Researcher: The target is the probable chemoreceptor glutamine deamidase CheD from Pseudomonas: MNAAIKEVPEAYLKPGEFRFATSPTRMRTILGSCVAITLWHPQRRIGGMCHFMLPSRVRCSTALNGLYADEAIELFIRQAHAHDTEPEDYQLKLFGGGEMFPELQRHVPFGDVARLNVNAALEMAALYHLDLIAHDMGSTGHRTIVFDLCTGDVWVRHQPIRTRH

The starting design is a 70-residue minibinder: QFSLKGMSPENIIKYLKFEQKMLELLMNGDEAEAERFLNEGFKELPLPGDEEDEEEEEFRRIRNDRRRRR

A model of the two together, with the target as the first chain:
């Protein structure tokens, strides 16, 4: 039966992808130690999502890259202004930053990426006076999230790691 | 209300391994290789809508109305 199907377009955001939308859509991503930012304007029902992987980089390019938390926030600020809104009027949510399997992380020379990303997300929210209304970050294991632009809701499935030790 | 679809554990692991490889490339300073890997490797991943088990419905709803109701 296909009548009256309320299917909203769904997009999967790859790492570093920044997406801002002004029409009904759902945005999905899977997060290990990375963090997703969701921003939603409650009156206009517009907003975006970005899946960043690291807090920052030494920039040698003028192009913004959503792989980095500080640049993802700047991409958002530009979109908010382009739509005649203020960043402070959006509702911010943060997801991810779960500690993954030790063997997958032992080749990372910079320590606990999950913790670094969680801290970066919180610091960016404070620095730019963003309205952080909810978060689901930290702990262990991956998350799958679906951001529904129609409502501003984010649906989260979190699978903590069952330890062997 | 809409129906949420999950992804099989096997396919989730593929996405997580993809993320880990991306992190390794970026942290080693190889941004050009990371971008190539992202563009080519992501195409190899299964699409979320083509293979899902609909019985994975353990999503929690994170609402936004608590802070904005006056």
């Amino acid at each position: 039966m296909n009548a009256a199907i309320k299917e909203v377009p769904e997009a999967y955001l790859k790492p570093g992808e920044f997406r801002f939308a002004t029409s009904p859509t759902r945005m999905r991503t899977i997060l290990g130690s990375c963090v997703a930012i969701t921003l939603w304007h409650p009156q206009r029902r517009i907003g975006g999502m970005c899946h960043f992987m690291l807090p920052s980089r030494v920039r040698c390019s003028t192009a913004l890259n959503g792989l980095y938390a500080d640049e993802a926030i700047e991409l958002f600020i530009r979109q908010a202004h382009a739509h005649d809104t203020e960043p402070e009027d959006y509702q911010l949510k943060l997801f991810g930053g779960g500690e993954m399997f030790p063997e997958l992380q032992r080749h990372v020379p910079f320590g606990d990426v999950a913790r670094l990303n969680v801290n970066a997300a919180l610091e960016m929210a404070a620095l730019y006076h963003l309205d952080l209304i909810a978060h689901d970050m930290g702990s262990t294991g991956h998350r799958t999230i679906v951001f529904d632009l129609c409502t501003g809701d984010v649906w989260v499935r979190h699978q903590p790691i069952r330890t062997r030790h | 209300q809409f129906s949420l679809k999950g992804m099989s554990p096997e396919n989730i692991i593929k996405y997580l391994k993809f993320e880990q490889k991306m992190l390794e490339l970026l942290m080693n300073g190889d941004e050009a290789e990371a971008e190539r890997f992202l563009n080519e490797g992501f195409k190899e991943l299964p699409l979320p809508g083509d293979e899902e088990d609909e019985e994975e419905e353990e999503f929690r709803r994170i609402r936004n109305d608590r802070r904005r109701r006056r």

Where does it sit?

Modeller: Its helices cover the target's surface around Y12, C34 and M53, while a strand pairs with target V154 and V156. All structures and binding effects here are computed, not measured. Mutations are always in the binder, and each variant is compared with the reference, the best design so far.

Researcher: Binder F2, in a loop, rests on target R26 and W155. Is F2->Y deleterious to binding?

Modeller: No, it is predicted to be neutral. Tyrosine only grazes R26, suggesting that the original packing matters little.

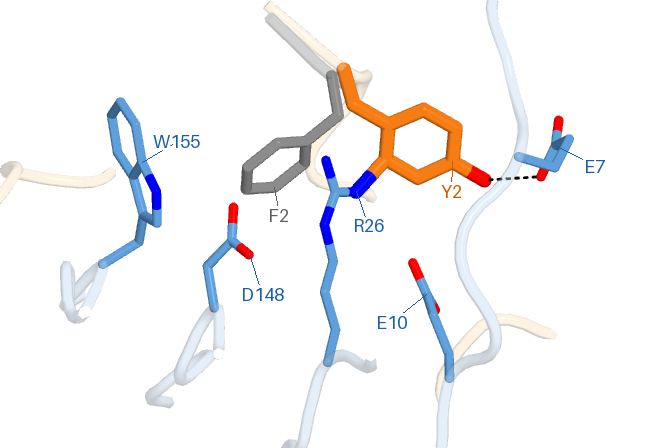
F2->Y near target R26 and W155, with the old side chain gray, the new one orange and target residues blue. Throughout, dashed lines are the polar contacts of just the one model drawn; a bond that most other predictions lack is treated as absent in the text.

Researcher: E57, on the binder's second strand, has no lasting target contact. Is E57->V an upgrade?

Modeller: Yes, a predicted upgrade, and it becomes the reference. Valine packs against target R157, and its branched shape may also favor the strand.

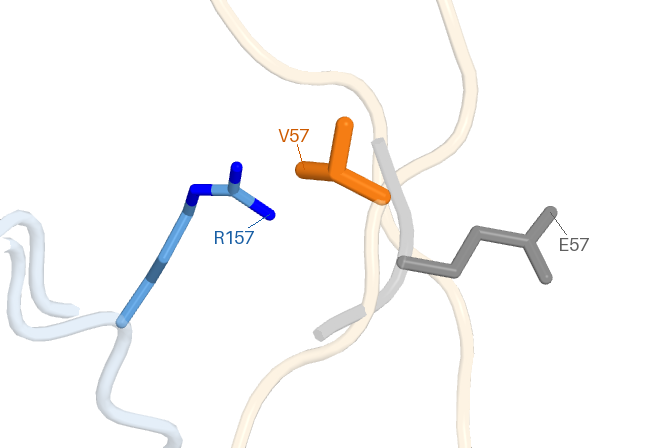
E57->V beside target R157.

Researcher: Binder loop residue D65 also lacks a steady partner. Would you expect D65->S to destabilise the complex?

Modeller: No, stability likely stays the same. Serine finds no partner either.

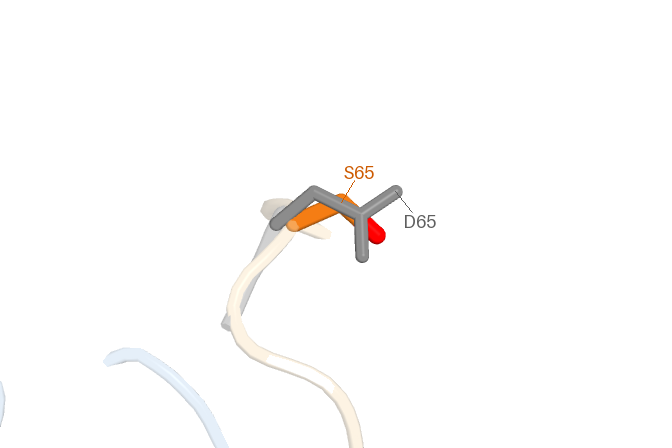
D65->S, with no target residue close enough to draw.

Researcher: Y15, in the binder's first helix, lies against target Y12 and I30. With Y15->L, would binding suffer?

Modeller: No, it is expected to hold steady. Leucine only brushes both, but binder L47 now reaches target Y12, perhaps compensating.

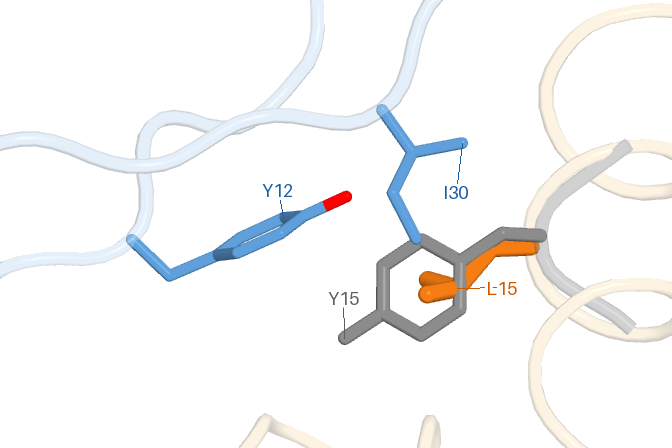
Y15->L beside target Y12 and I30.

Researcher: Binder strand residue L4 contacts target V146 and W155, and helical I12 contacts target H142. Are L4->I and I12->V together deleterious?

Modeller: No, the pair is modelled as neutral. Both keep their partners, as suits such similar hydrophobic side chains.

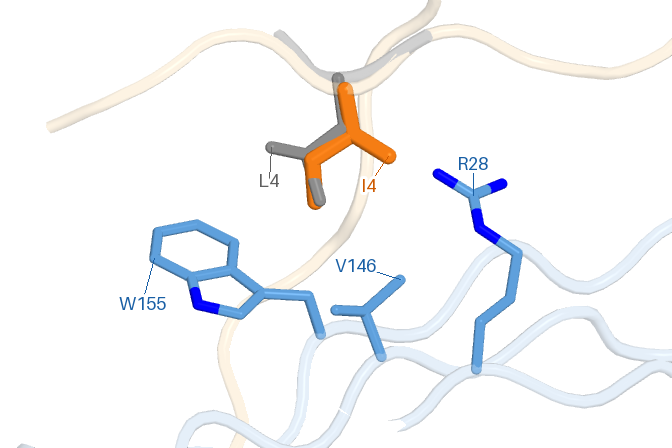
L4->I among target R28, V146 and W155.

Researcher: Binder I12 sits on target H142, and the backbone of binder loop residue R63 hydrogen-bonds to target K93. Is I12->L with R63->A an upgrade?

Modeller: No, a predicted downgrade. Both contacts survive, but binder L16, E19 and I62 lose packing on target H142, M53 and K93 respectively. That loosening may explain it, though neither mutation is isolated.

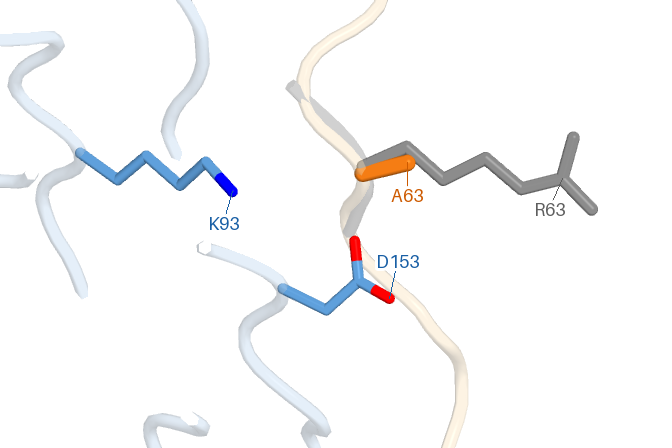
R63->A near target K93 and D153.

Researcher: Would you expect I12->H alone, at that same H142 contact, to destabilise the complex?

Modeller: Yes, it is likely destabilised. Histidine keeps the packing and adds a hydrogen bond to H142, but binder L4 loses target W155 and binder Y15 loses target Y12. A polar ring may fit here less well than a compact branched side chain.

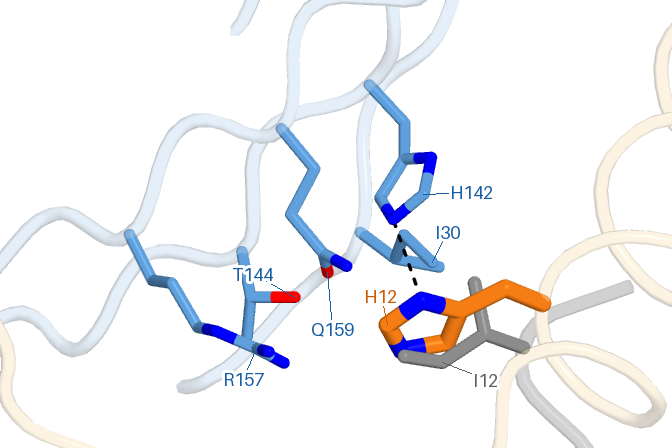
I12->H near target I30, H142 and T144.

Researcher: Binder Q20 has no steady contact, while L38, in the second helix, packs against target K14 and P15. With Q20->I and L38->I, would binding suffer?

Modeller: Yes, predicted binding suffers badly. I20 reaches target F101, and I38 keeps K14 but trades P15 for target L67. Isoleucine branches close to the backbone, which could strain either helix, so the blame cannot be assigned.

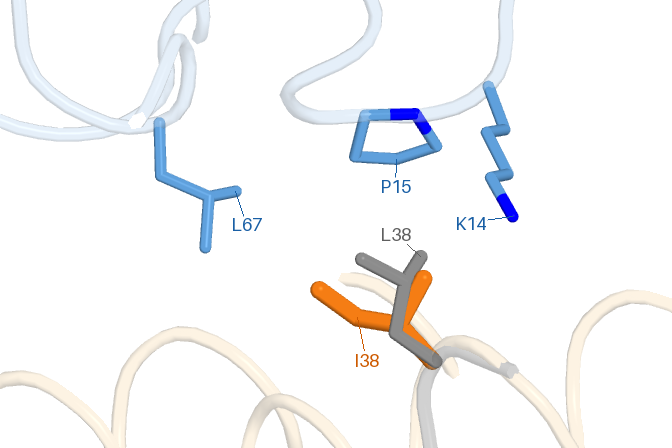
L38->I among target K14, P15 and L67.

Researcher: Binder E35 skims target N65, and binder loop residue F59 nestles against target T144, W155, V156 and R157. Are E35->D and F59->L together deleterious?

Modeller: Yes, strongly so in the prediction. D35 has no steady partner, L59 retains only R157, and the binder shifts, losing contacts with target Y12, R28 and H142. Losing the broad aromatic ring is a plausible cause, but the mutations come together.

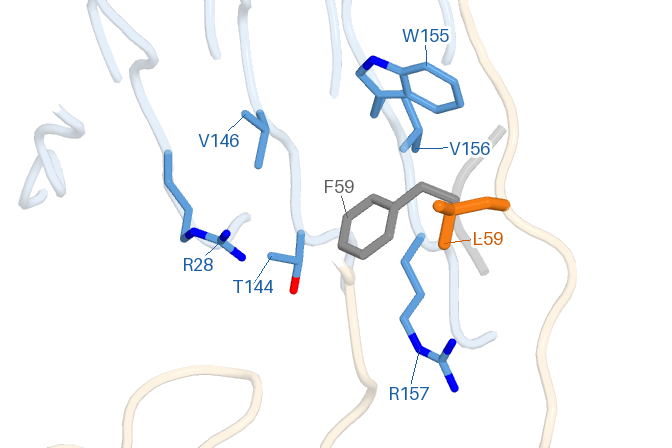
F59->L near target T144, W155, V156 and R157.

Researcher: Binder R63 bonds to target K93 through its backbone. Is R63->V an upgrade?

Modeller: No, more of a predicted sidegrade. Valine only grazes target K93, I133 and D153, while binder N64 gains target Q91 and I133. Arginine seems dispensable, which hints that I12->L drove the earlier paired loss.

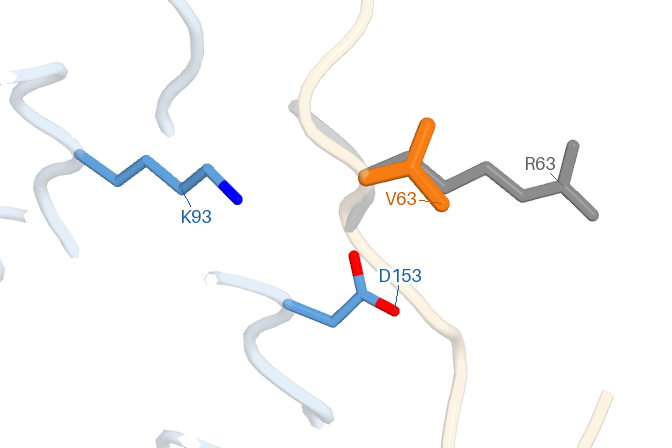
R63->V near target K93 and D153.

Researcher: F42, in the binder's second helix, covers target Y12, K14 and P15. Would you expect F42->L to destabilise the complex?

Modeller: Yes, it is likely much less stable. Leucine touches only K14, and binder L38 and N39 both lose their contacts with that lysine. Leucine probably cannot span the patch as a flat ring does.

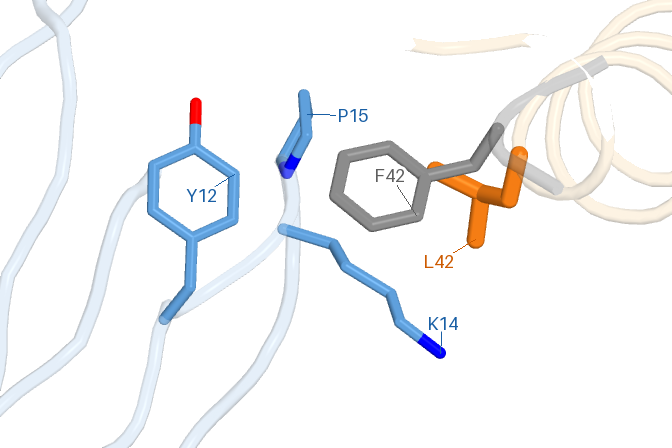
F42->L beside target Y12, K14 and P15.

Researcher: Binder E31, on the same helix, lightly touches target R57 and Y68. With E31->W, would binding suffer?

Modeller: No, it is predicted to hold steady. Tryptophan merely brushes Y68, so neither charge nor bulk seems decisive here.

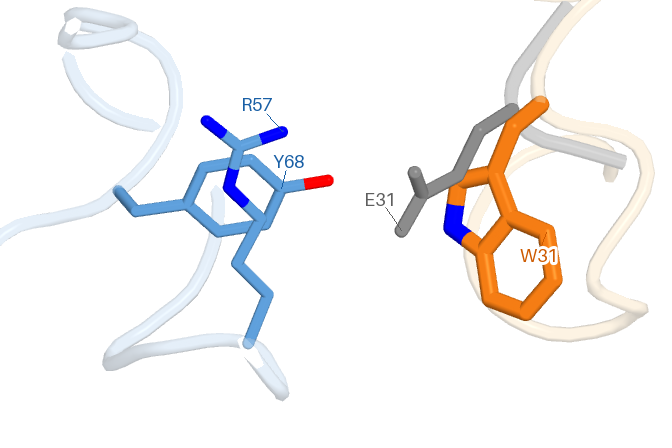
E31->W near target R57 and Y68.

Researcher: Back at binder F42, over target Y12, K14 and P15, is F42->M deleterious?

Modeller: Yes, it is computed to be deleterious, though less so than leucine. Methionine keeps Y12 and K14 but misses P15. Its flexible chain may replace only part of the ring's surface.

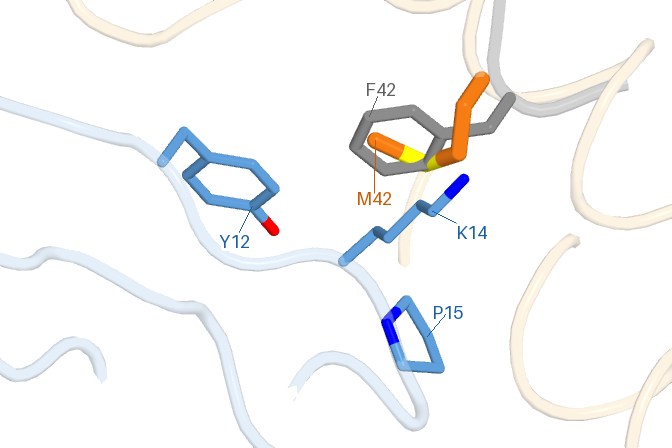
F42->M beside target Y12, K14 and P15.

Researcher: Is Q20->K with F42->N an upgrade, changing both the unpartnered glutamine and the ring on that patch?

Modeller: No, a predicted downgrade. K20 reaches target F101, while N42 has no lasting contact and binder L38 and N39 lose target K14. Uncovering the patch probably hurts, but the mutations are not separated, and the contacts don't explain why F42->L fares worse still.

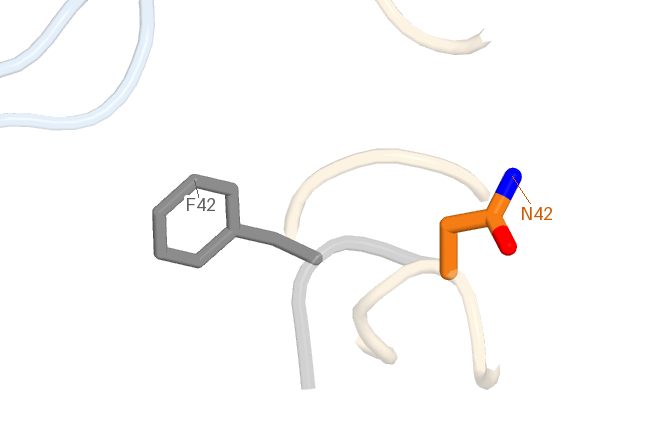
F42->N, with the old binder laid onto the new pose and no target residue close enough to draw.

Researcher: Would you expect F42->W, over the same target residues, to destabilise the complex?

Modeller: No, stability likely stays the same. Tryptophan keeps Y12, K14 and P15 and adds target L13. An aromatic face seems to be what counts, with no evident reward for extra size.

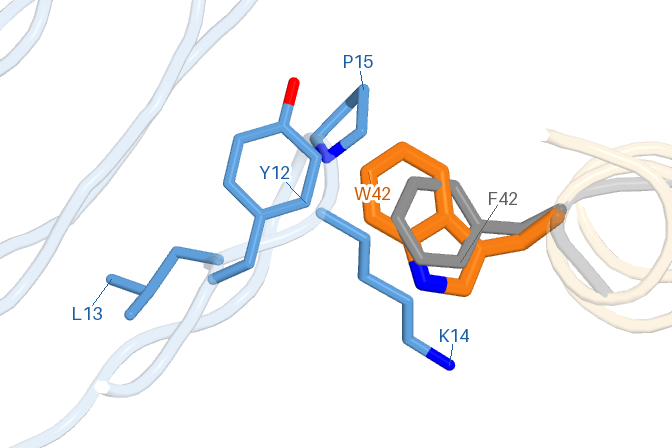
F42->W beside target Y12, L13, K14 and P15.

Researcher: E19, in the binder's first helix, hydrogen-bonds to target G32 and S33 and packs against target G32, C34 and M53. With E19->W, would binding suffer?

Modeller: Yes, predicted binding drops sharply. Tryptophan lies against target P15 and M53 without those hydrogen bonds, and binder I62 loses its packing on target V154. The ring is probably too bulky for a spot lined with polar backbone groups.

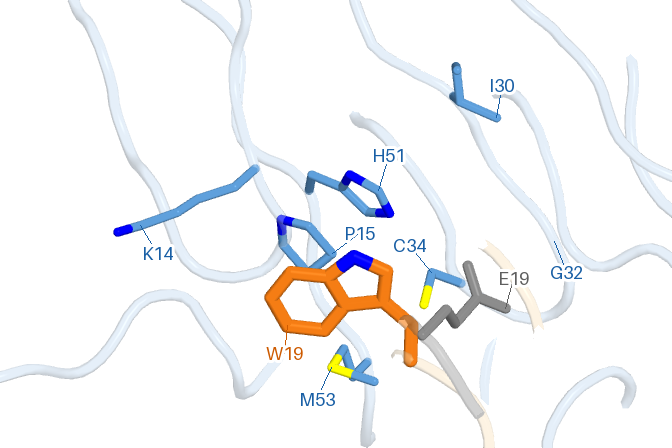
E19->W among target P15, G32, C34 and M53.

Researcher: Binder L4 rests on target V146 and W155. Is L4->V deleterious?

Modeller: No, it is modelled as neutral. Valine keeps both partners, so a smaller hydrophobic side chain apparently suffices.

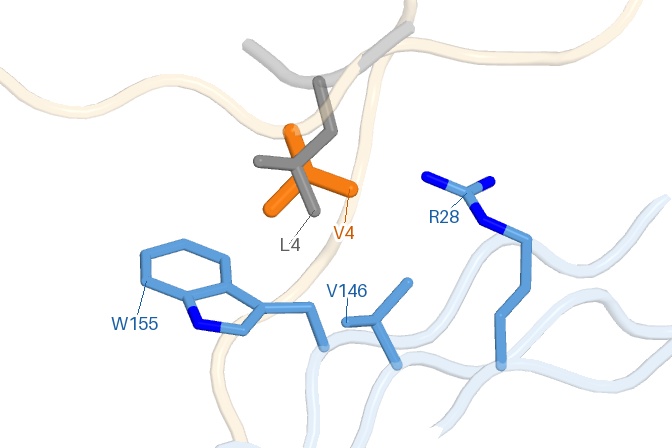
L4->V among target R28, V146 and W155.

Researcher: Binder Y15 packs against target Y12 and I30, and binder E19 engages target G32, S33, C34 and M53. Is Y15->H with E19->Q an upgrade?

Modeller: Yes, a predicted upgrade, and the new reference. H15 keeps both partners and adds a hydrogen bond to Y12. Q19 leaves the G32 loop, packs against target P15 and M53, and hydrogen-bonds to the backbone of I30, which binder I12 and L16 now also touch. An amide can donate a hydrogen bond where a charged glutamate cannot, which may help, but neither mutation can take the credit alone.

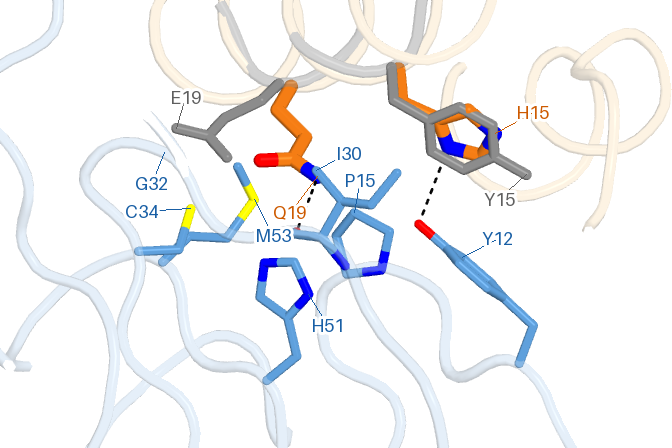
Y15->H and E19->Q near target Y12, P15, I30 and M53.

Researcher: Which design is best overall?

Modeller: The one carrying E57->V, Y15->H and E19->Q, predicted to bind far better than the start, with a confidently modelled interface: QFSLKGMSPENIIKHLKFQQKMLELLMNGDEAEAERFLNEGFKELPLPGDEEDEEEVEFRRIRNDRRRRR

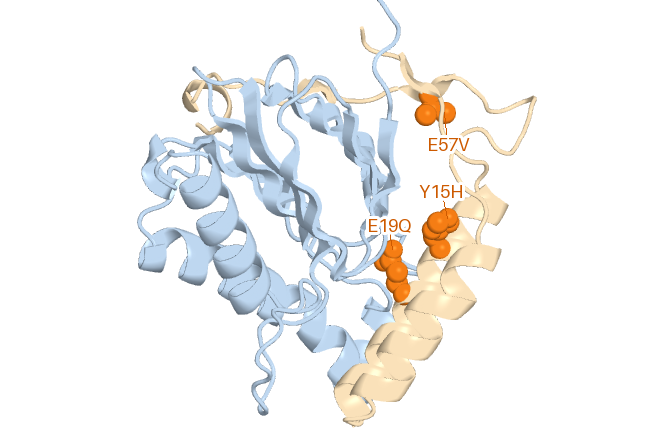
The final complex, with the target pale blue, the binder pale orange and the changed side chains as orange spheres.

Researcher: What does this target want from a binder?

Modeller: The predictions favor an aromatic ring, phenylalanine or tryptophan, at binder position 42, covering target Y12, K14 and P15. They favor a slim polar side chain at 19, best as glutamine paired with histidine at 15. Position 12 seems to suit isoleucine or valine against target H142, and valine beats glutamate at 57, beside target R157. F59 and L38 are worth keeping, though that evidence comes only from paired mutations.

Binder M22, L23, L26 and M27 supply hydrophobic packing around target M53 and L54, and binder R60 and I62 pair with the target's strand, but these positions are untested. Binder positions 2, 4, 31, 63 and 65 each tolerate some change.

The predictions argue against non-aromatic residues at 42, tryptophan at 19 and histidine at 12, where even a new hydrogen bond accompanies weaker modelled binding.